# Mutations in an antibody Fv against a Clostridium DUF1659 protein

The target was a DUF1659 domain-containing protein from Clostridium.

Target sequence: MAVTKNLVKNAVVMKYGTGVMDEKGKEVIKSYKLSSIKDGATEEEVLELSKDFNKILNKPIHGLFREYQENIKES

Starting Fv, with each chain numbered sequentially: VH: EVQLVQSGAEVKKPGESLKISCKGSGYTFTNYAIAWVRQMPGKGLEWMGMIMPKYLATRYSPSFQGQVTISADKSITTAYLQWSSLKASDTAMYYCARYDVDDGIYFEYWGQGTLVTVSS VL: DIVMTQTPLSSPVTLGQPASISCRSSQSLLASNGNYQLSWLQQRPGQPPRLLIYKASNRASGVPDRFSGSGAGTDFTLKISRVEAEDVGVYYCMQMDGLPATFGGGTKVEIK

In silico complex, binder last:
């Protein structure tokens, strides 16, 4: 049985705290999304990217996520 | 010396594609981000988006998301701005500018501009 | 998006006299590192923009000391202590505290 996979999404989402509280007293969290990064990027490279991007934005990063999606099917 | 040299002026018709370039020299290309800025005739400046060439990572202004493609080729230290189908409203001067990621000095270096004219 | 409001729209000035340009942002431009992410650009006729001031008050390399920036929070000012003929052009404030970066509408400085 042959299996194929196709990359559908390879994005990086950086979540940051705004310092602003909502009506329930929780800090409002916002995101910056980079819609694509090179295929095969390592976790170290994603961390390095987040640090470099943070120098541009000067925002405290509270979370770093990779949105990765593949379409897997029988060939 | 740091230089950003853009491709020459373009005269196009609506519906045509176009790719303009911004070549960086005199610095390590992958250490800096490149932004594209539009200036429509007689108007102010508009940030279109940016690329971090080290990662080929892009971010667009919401106004330009889906309207243009920003890319780079690290091997020739060049960033690109591309339209798949030009409109008359795309007539403008387009600048590239460099972000100093480490020092937080934004847009110290600018390209000379590329005039794009789209008319029927 | 952070809205940048710039006044005046036009500033005709007698040679050697001062000029003052105001920029107000829709929210504070104070970054987490304590700097204000506000720049001033000069665009002479027919030329690309040129960085004058970064981080609200620091002059960029090669910028004469007659240019000074000040302000905090949401209110920023560019001053030219003695306007020279070469200062003719359009001046923009720009913020980089949020993306997209946004610009003021511009102030045309001209000799009357």
């Amino acid at each position: 049985m042959a299996v194929t996979k196709n990359l559908v999404k390879n994005a990086v989402v950086m979540k940051y705290g705004t310092g602003v509280m909502d009506e329930k007293g929780k800090e409002v969290i916002k995101s910056y999304k980079l819609s694509s990064i090179k295929d095969g990027a390592t976790e170290e490279e994603v961390l390095e990217l987040s640090k470099d991007f943070n120098k541009i934005l000067n925002k405290p990063i509270h979370g770093l996520f990779r949105e990765y999606q593949e379409n897997i099917k029988e060939s | 010396e740091v230089q950003l040299v853009q491709s020459g002026a373009e005269v196009k018709k609506p519906g045509e594609s176009l790719k303009i370039s911004c070549k960086g020299s005199g610095y390590t290309f992958t250490n800096y981000a490149i932004a594209w800025v539009r200036q429509m005739p007689g108007k102010g400046l508009e940030w279109m988006g940016m690329i971090m060439p080290k990662y080929l990572a892009t971010r667009y202004s919401p106004s330009f998301q889906g309207q243009v493609t920003i890319s780079a080729d690290k091997s020739i230290t060049t960033a690109y701005l591309q339209w798949s189908s030009l409109k008359a409203s795309d007539t403008a001067m387009y600048y590239c500018a460099r972000y100093d990621v480490d020092d937080g000095i934004y847009f110290e270096y600018w390209g000379q501009g590329t005039l794009v004219t789209v008319s029927s | 998006d952070i809205v940048m409001t710039q006044t005046p729209l036009s500033s005709p000035v007698t040679l050697g006299q001062p000029a003052s340009i105001s920029c107000r942002s829709s929210q504070s431009l104070l970054a987490s590192n304590g700097n204000y992410q506000l720049s001033w650009l000069q665009q002479r006729p027919g030329q690309p923009p040129r960085l004058l001031i970064y981080k609200a008050s620091n002059r960029a390399s090669g910028v004469p000391d007659r240019f000074s920036g000040s302000g905090a929070g949401t209110d920023f000012t560019l001053k030219i202590s003695r306007v020279e003929a070469e200062d003719v052009g359009v001046y923009y404030c720009m913020q980089m505290d949020g993306l997209p970066a946004t610009f003021g509408g511009g102030t045309k400085v001209e000799i009357k």

All structures and binding effects described here were computed predictions, not measurements.

## Heavy V to D at position 101

Heavy V101, in CDR-H3, rested against target K55 and I56. In the D variant, predicted binding was about as strong as in the starting design, which remained the running best. Heavy D101 formed a salt bridge with target K55 while heavy D102 lost its own, so one charge pair probably just replaced another.

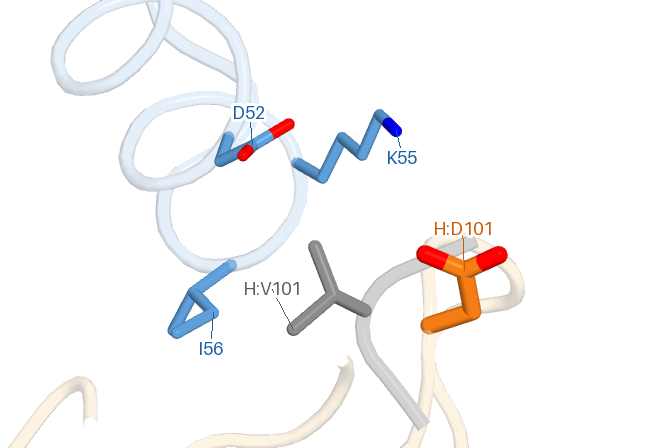
Heavy V to D at position 101 beside target D52, K55 and I56, with the old side chain gray, the new one orange and target residues blue. These views use one predicted model apiece and draw its polar contacts as dashes; the description keeps to bonds found in a majority of the models.

## Heavy Y to D at position 55

Heavy Y55, in CDR-H2, lay against target E48, L49 and D52, hydrogen bonding to D52 and the E48 backbone. With D in place, predicted binding fell. The mutant could not be reliably positioned, but a short carboxylate would plausibly lose the ring's packing and repel the two acidic target residues.

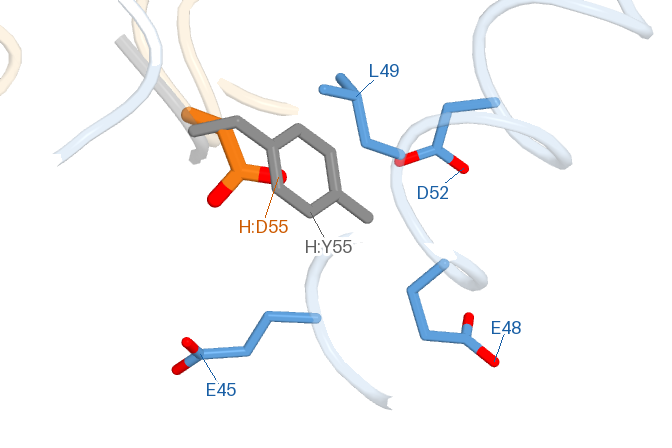
Heavy Y to D at position 55, with target E45, E48, L49 and D52.

## Heavy L to N at position 56

Heavy L56 only grazed target S36. The change to N was neutral for predicted binding. Heavy N56 skimmed target S35, S36 and I37, suggesting a peripheral position where polarity mattered little.

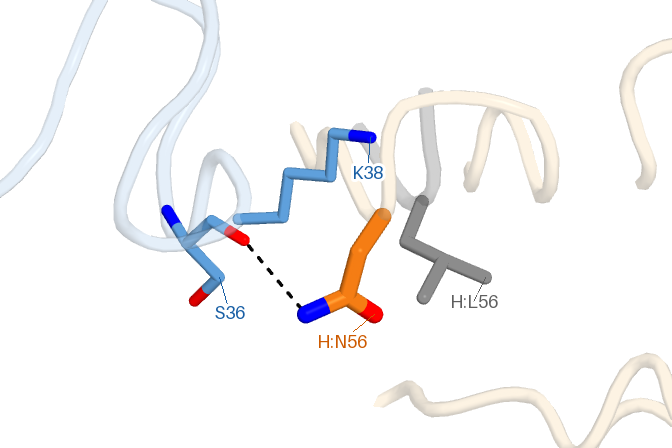
Heavy L to N at position 56, near target S36 and K38.

## Heavy M to W at position 52, heavy Y to R at 55, light S to E at 32

Heavy M52 contacted target L49, D52 and F53, beside heavy Y55 on the same helix. Light S32 hydrogen bonded to the target N58 backbone. In the triple mutant, modelled binding was far weaker than in the running best. No dependable structure emerged. Crowding by tryptophan was one possible cause, but the three effects could not be separated.

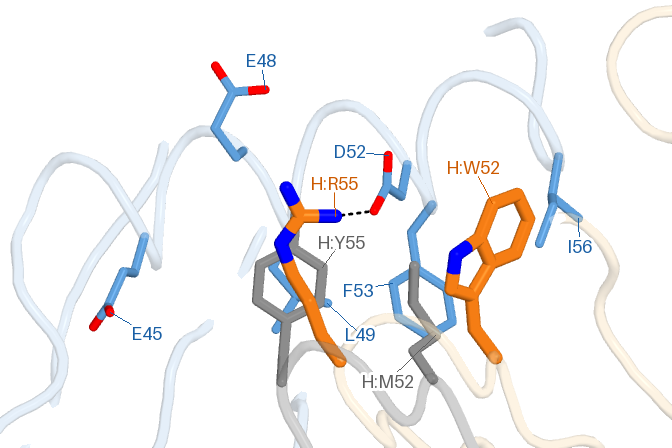
Heavy M to W at position 52 and Y to R at 55, with target E48, L49, D52 and F53.

## Heavy Y to L at position 55, heavy L to Q at 56, light N to R at 33

Heavy Y55 lay on target E48, L49 and D52, heavy L56 brushed target S36, and light N33 hydrogen bonded to target N58. With all three mutations in place, predicted binding stayed level, and the mutant was set aside.

Heavy L55 nestled among target I37, K38, A41, E45, V46 and L49, making a backbone hydrogen bond with K38. Heavy Q56 stayed peripheral, and light R33 lacked the bond to target N58. A gain and a loss may have cancelled.

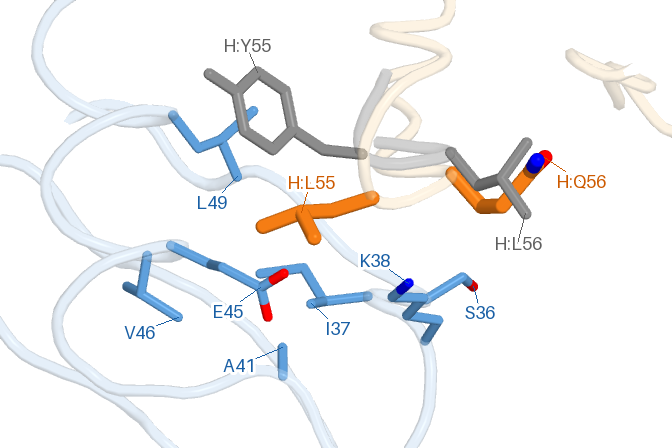
Heavy Y to L at position 55 and L to Q at 56, with target S36, I37, K38, A41 and L49.

## Heavy T to S at position 58

Heavy T58 made only glancing contact with target L34, S35 and S36. The change to S was neutral for computed binding. Heavy S58 formed a backbone hydrogen bond with target S35, and heavy M50 reached target I56. Backbone pairing needs no threonine methyl, which may explain the tolerance.

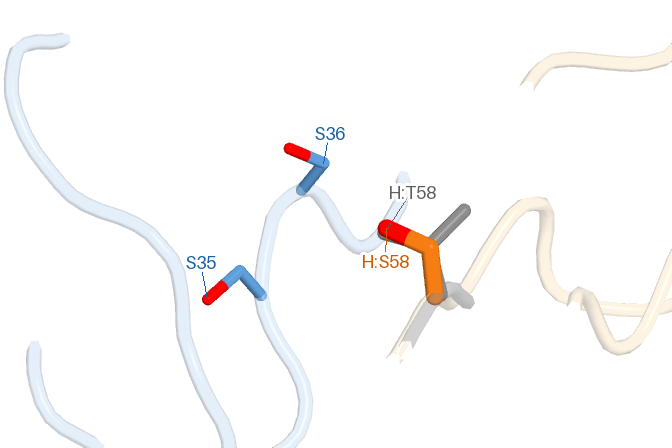
Heavy T to S at position 58, beside target S35 and S36.

## Light Q to F at position 37

Light Q37, in CDR-L1, scarcely reached target I56 and N58. In the F variant, predicted binding matched the running best. The ring settled against target N58 and heavy K54 gained a salt bridge with target D52, but heavy M52 and A57 lost their packing against target L49, perhaps offsetting those gains.

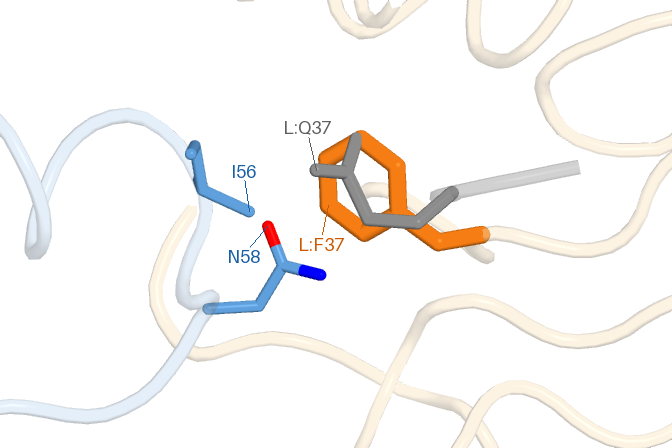
Light Q to F at position 37, with target I56 and N58.

## Heavy M to A at position 52

Heavy M52 spanned target L49, D52 and F53. With A in place, predicted binding fell sharply. The mutant's placement was uncertain, but a lone methyl group was probably too short to cover this largely hydrophobic helix face.

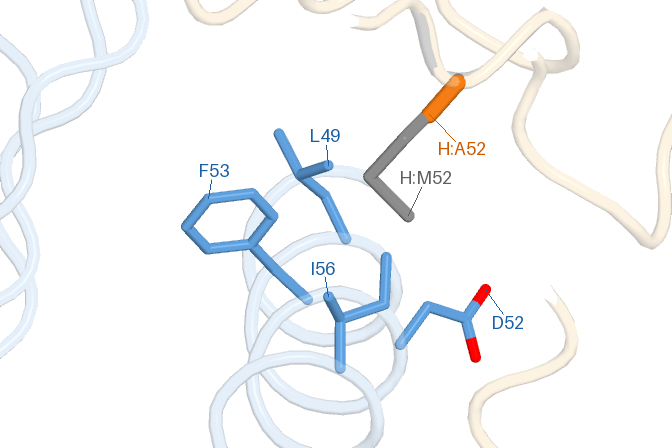
Heavy M to A at position 52, overlaid on the earlier design's pose, with target L49, D52, F53 and I56.

## Heavy Y to L at position 55

Heavy Y55, which contacted target E48, L49 and D52, was now replaced by L alone. The change helped predicted binding, and this mutant became the running best.

Heavy L55 again fitted among target I37, K38, A41, E45, V46 and L49 and paired with the K38 backbone. Burying a branched nonpolar side chain between loop and helix apparently outweighed the tyrosine's hydrogen bonds. One or both companion mutations had evidently masked this benefit earlier.

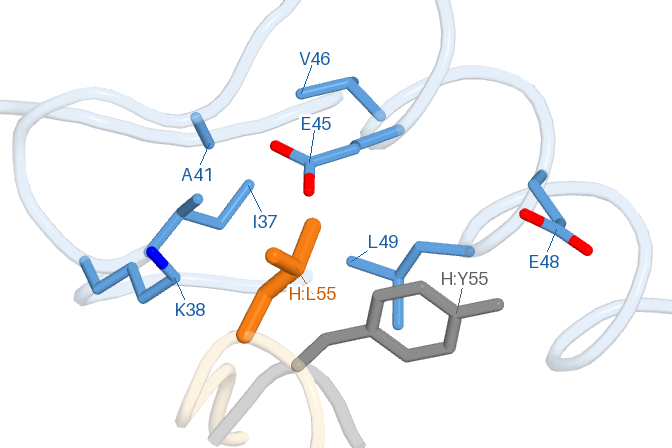
Heavy Y to L at position 55, among target I37, K38, A41, E45, V46, E48 and L49.

## Light A to G at position 31

Light A31, in CDR-L1, sat against target N58. In the G variant, modelled binding was weaker than in the running best. Glycine hardly reached that residue, although heavy M52 gained contact with target L34. Removing the methyl probably cost packing and may have loosened the loop.

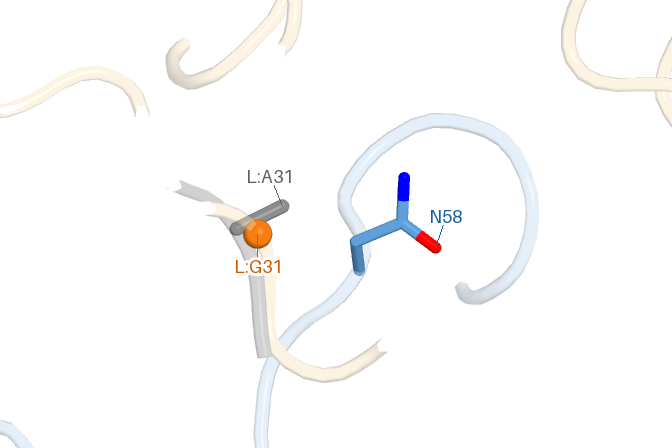
Light A to G at position 31, beside target N58.

## Heavy I to A at position 105, light A to L at 31, light D to Y at 97

Heavy I105 had no persistent target contact, and light A31 touched target N58. Light D97 held target K59 through a salt bridge and a hydrogen bond from its own backbone. With the three mutations in place, predicted binding rose, and all were carried forward.

Light L31 still contacted target N58, while light Y97 kept the hydrogen bond and traded the salt bridge for packing against target K59. Heavy A105 made no lasting contact. Heavy Y106 gained hydrogen bonds to target N58 and the K55 backbone, heavy M52 reached target L34, and light S32 lost a bond to the target N58 backbone. The loops may have fitted better, but this mutant alone could not assign the credit.

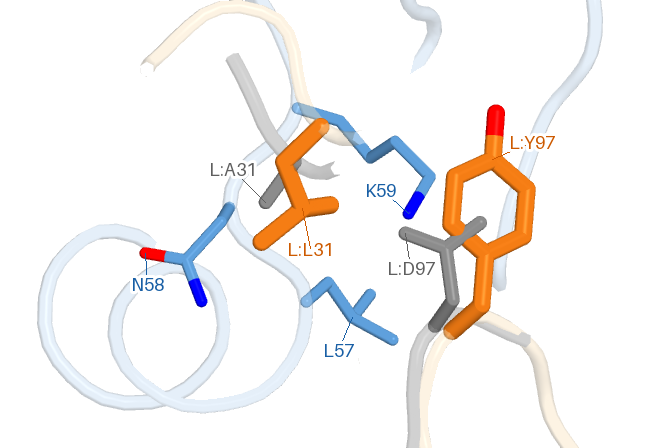
Light D to Y at position 97 and A to L at 31, with target L57, N58 and K59.

## Heavy Y to F at position 99

Heavy Y99, in CDR-H3, pressed against target I56. The change to F greatly hurt predicted binding. Heavy F99 only grazed that residue, and heavy Y106 lost its packing there and its hydrogen bonds to the target K55 and I56 backbones. The hydroxyl may have supported the loop's shape, though no contact showed this directly.

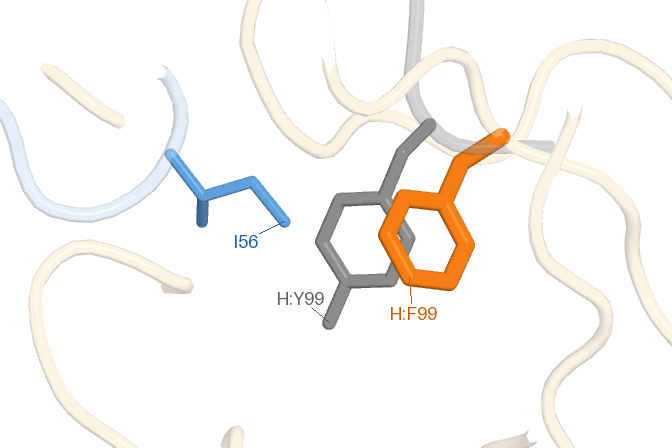
Heavy Y to F at position 99, beside target I56.

## Heavy V to T at position 101

Heavy V101 still rested on target K55 and I56. In the T variant, computed binding was stronger than in the running best, and the mutation was kept.

Heavy T101 retained both contacts. Heavy A105 now met target I56, while heavy Y106 lost its packing there and both bonds to the target backbone, so those losses alone were unlikely to explain the preceding result. Threonine resembles valine in shape but adds a hydroxyl, which may have suited the partly polar surroundings.

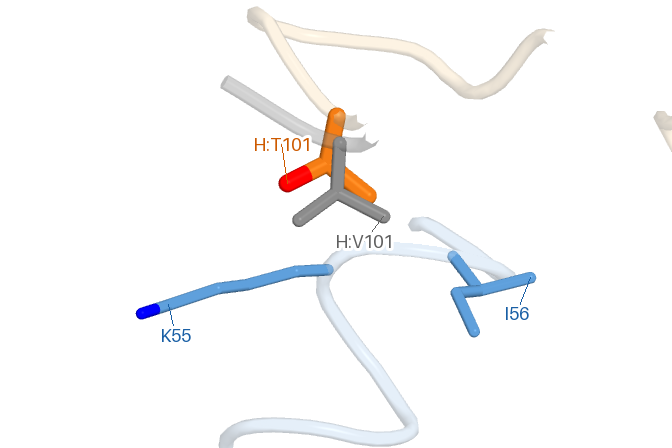
Heavy V to T at position 101, with target K55 and I56.

## Light L to V at position 31

Light L31 leaned on target N58. With V in place, predicted binding stayed level, and L was retained. Light V31 kept the contact, and light S32 regained hydrogen bonding to the target N58 backbone. Either aliphatic side chain seemed large enough for this site.

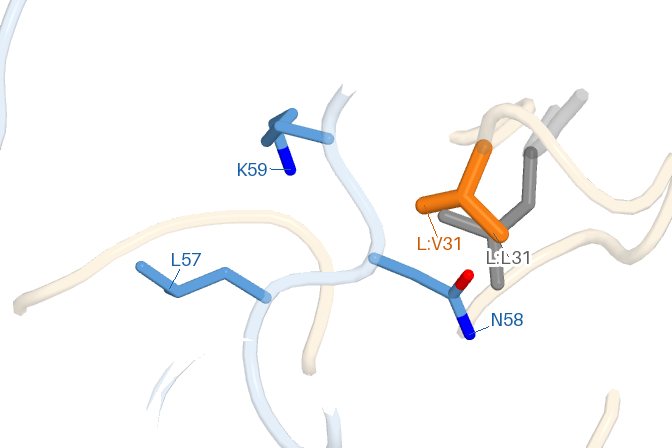
Light L to V at position 31, with target L57, N58 and K59.

## Heavy A to I at position 105

Heavy A105 sat against target I56 in the running best. The change back to I severely hurt modelled binding. Heavy I105 held no stable contact, and heavy A57 lost target L49, although heavy Y106 returned to target I56 and heavy L55 reached target V46. The small alanine probably allowed a CDR-H3 arrangement that isoleucine obstructed.

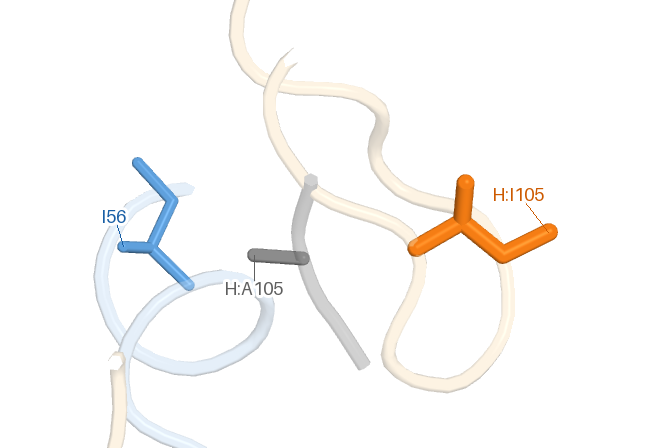
Heavy A to I at position 105, with target I56.

## Heavy A to S at position 57

Heavy A57, in CDR-H2, was tucked against target L34 and L49. In the S variant, predicted binding was far weaker than in the running best. Serine only skimmed those leucines and target S35, S36 and I37. Heavy T58 lost a hydrogen bond to the target S35 backbone, while heavy K54 gained a salt bridge with target E48. A hydroxyl was probably costly to bury between two leucines.

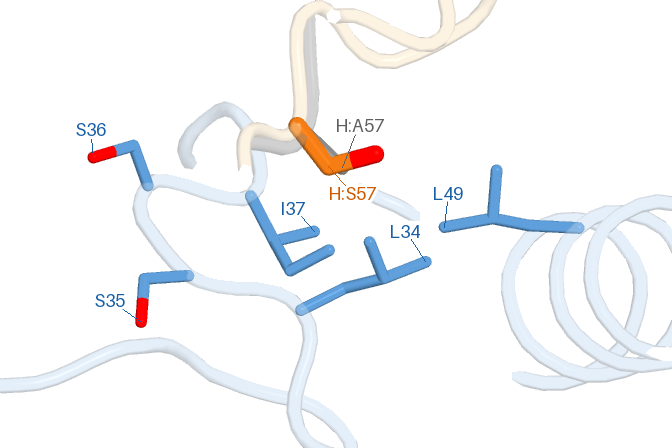
Heavy A to S at position 57, with target L34, S35, S36, I37 and L49.

## Heavy L to Y at position 55, heavy T to D at 101, light G to D at 98

Heavy L55 occupied the site around target I37, A41 and L49, heavy T101 contacted target K55 and I56, and light G98 brushed target Y32. With these mutations in place, predicted binding fell steeply.

Heavy Y55 returned to target E48, L49 and D52, and heavy D101 touched target K55 but not I56. Light D98 gained a salt bridge with target K30 and a hydrogen bond to target Y32. Heavy M52 and A57 lost target L49, and the former also lost target L34. New polar contacts seemingly failed to replace hydrophobic packing, though no single mutation could be blamed.

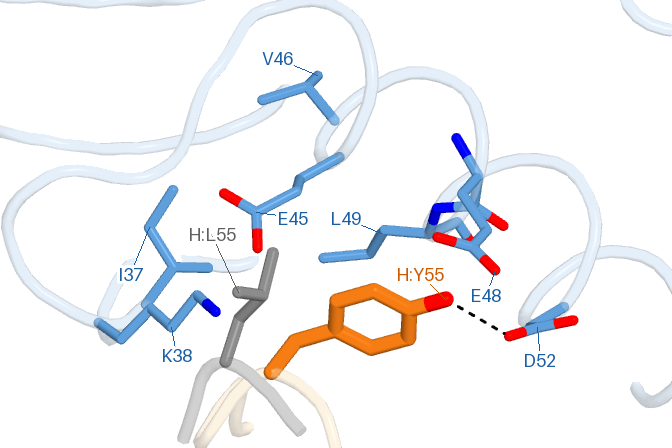
Heavy L to Y at position 55, with target I37, K38, E48, L49 and D52.

## Heavy Y to P at position 99

Heavy Y99 still lay against target I56. The change to P hurt computed binding badly. Proline scarcely reached that residue, and heavy A57 lost target L49. Heavy M50 and light M96 gained contact with target I56, and heavy L55 with target V46, without compensating. Losing the phenolic side chain and constraining the backbone probably disturbed CDR-H3.

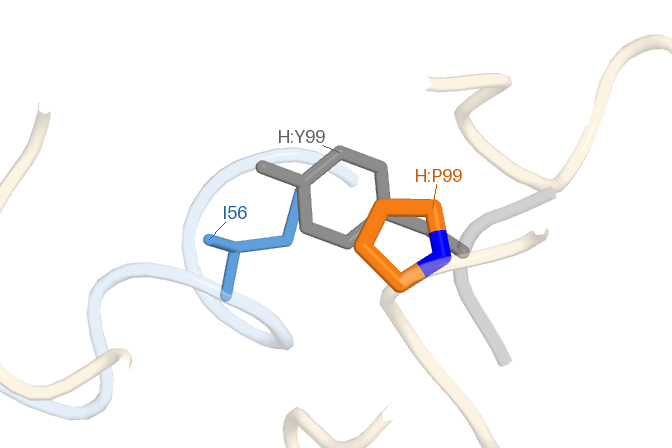
Heavy Y to P at position 99, beside target I56.

## The overall best design and the target's preferences

The overall best combined heavy Y to L at position 55, V to T at 101 and I to A at 105 with light A to L at 31 and D to Y at 97. Its predicted binding was far stronger than the starting design's, and its interface was modelled with confidence.

Final sequence: VH: EVQLVQSGAEVKKPGESLKISCKGSGYTFTNYAIAWVRQMPGKGLEWMGMIMPKLLATRYSPSFQGQVTISADKSITTAYLQWSSLKASDTAMYYCARYDTDDGAYFEYWGQGTLVTVSS VL: DIVMTQTPLSSPVTLGQPASISCRSSQSLLLSNGNYQLSWLQQRPGQPPRLLIYKASNRASGVPDRFSGSGAGTDFTLKISRVEAEDVGVYYCMQMYGLPATFGGGTKVEIK

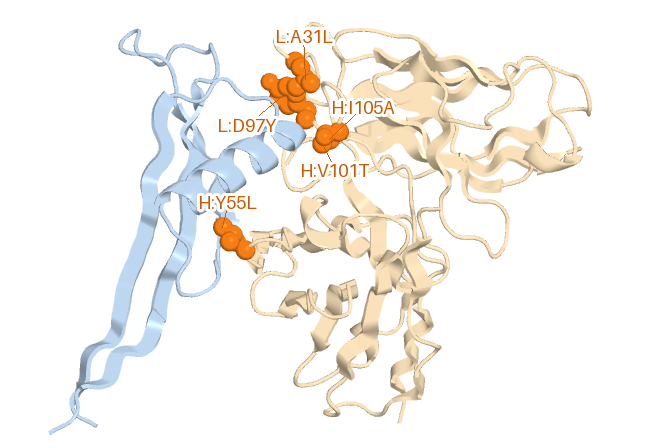
The whole final complex, with the target pale blue, the binder pale orange and side chains that differ from the start as orange spheres.

The predictions favored nonpolar coverage of target L34, I37, L49 and F53 by CDR-H2, with a long methionine at heavy 52, leucine at heavy 55 and a small alanine at heavy 57. Around target I56, they favored tyrosine at heavy 99, threonine at heavy 101 and alanine at heavy 105.

Target N58 was suited by an aliphatic side chain at light 31. Light Y97 covered target K59, although its separate contribution was unresolved. Heavy M50, heavy R59 and light L99 also lined the interface but were never varied.

The predictions argued against aspartate at heavy 55, alanine at heavy 52, glycine at light 31, a hydroxyl at heavy 57, bulk at heavy 105 and removal of even the hydroxyl from heavy Y99. Overall, they favored closely fitted packing over added charge pairs.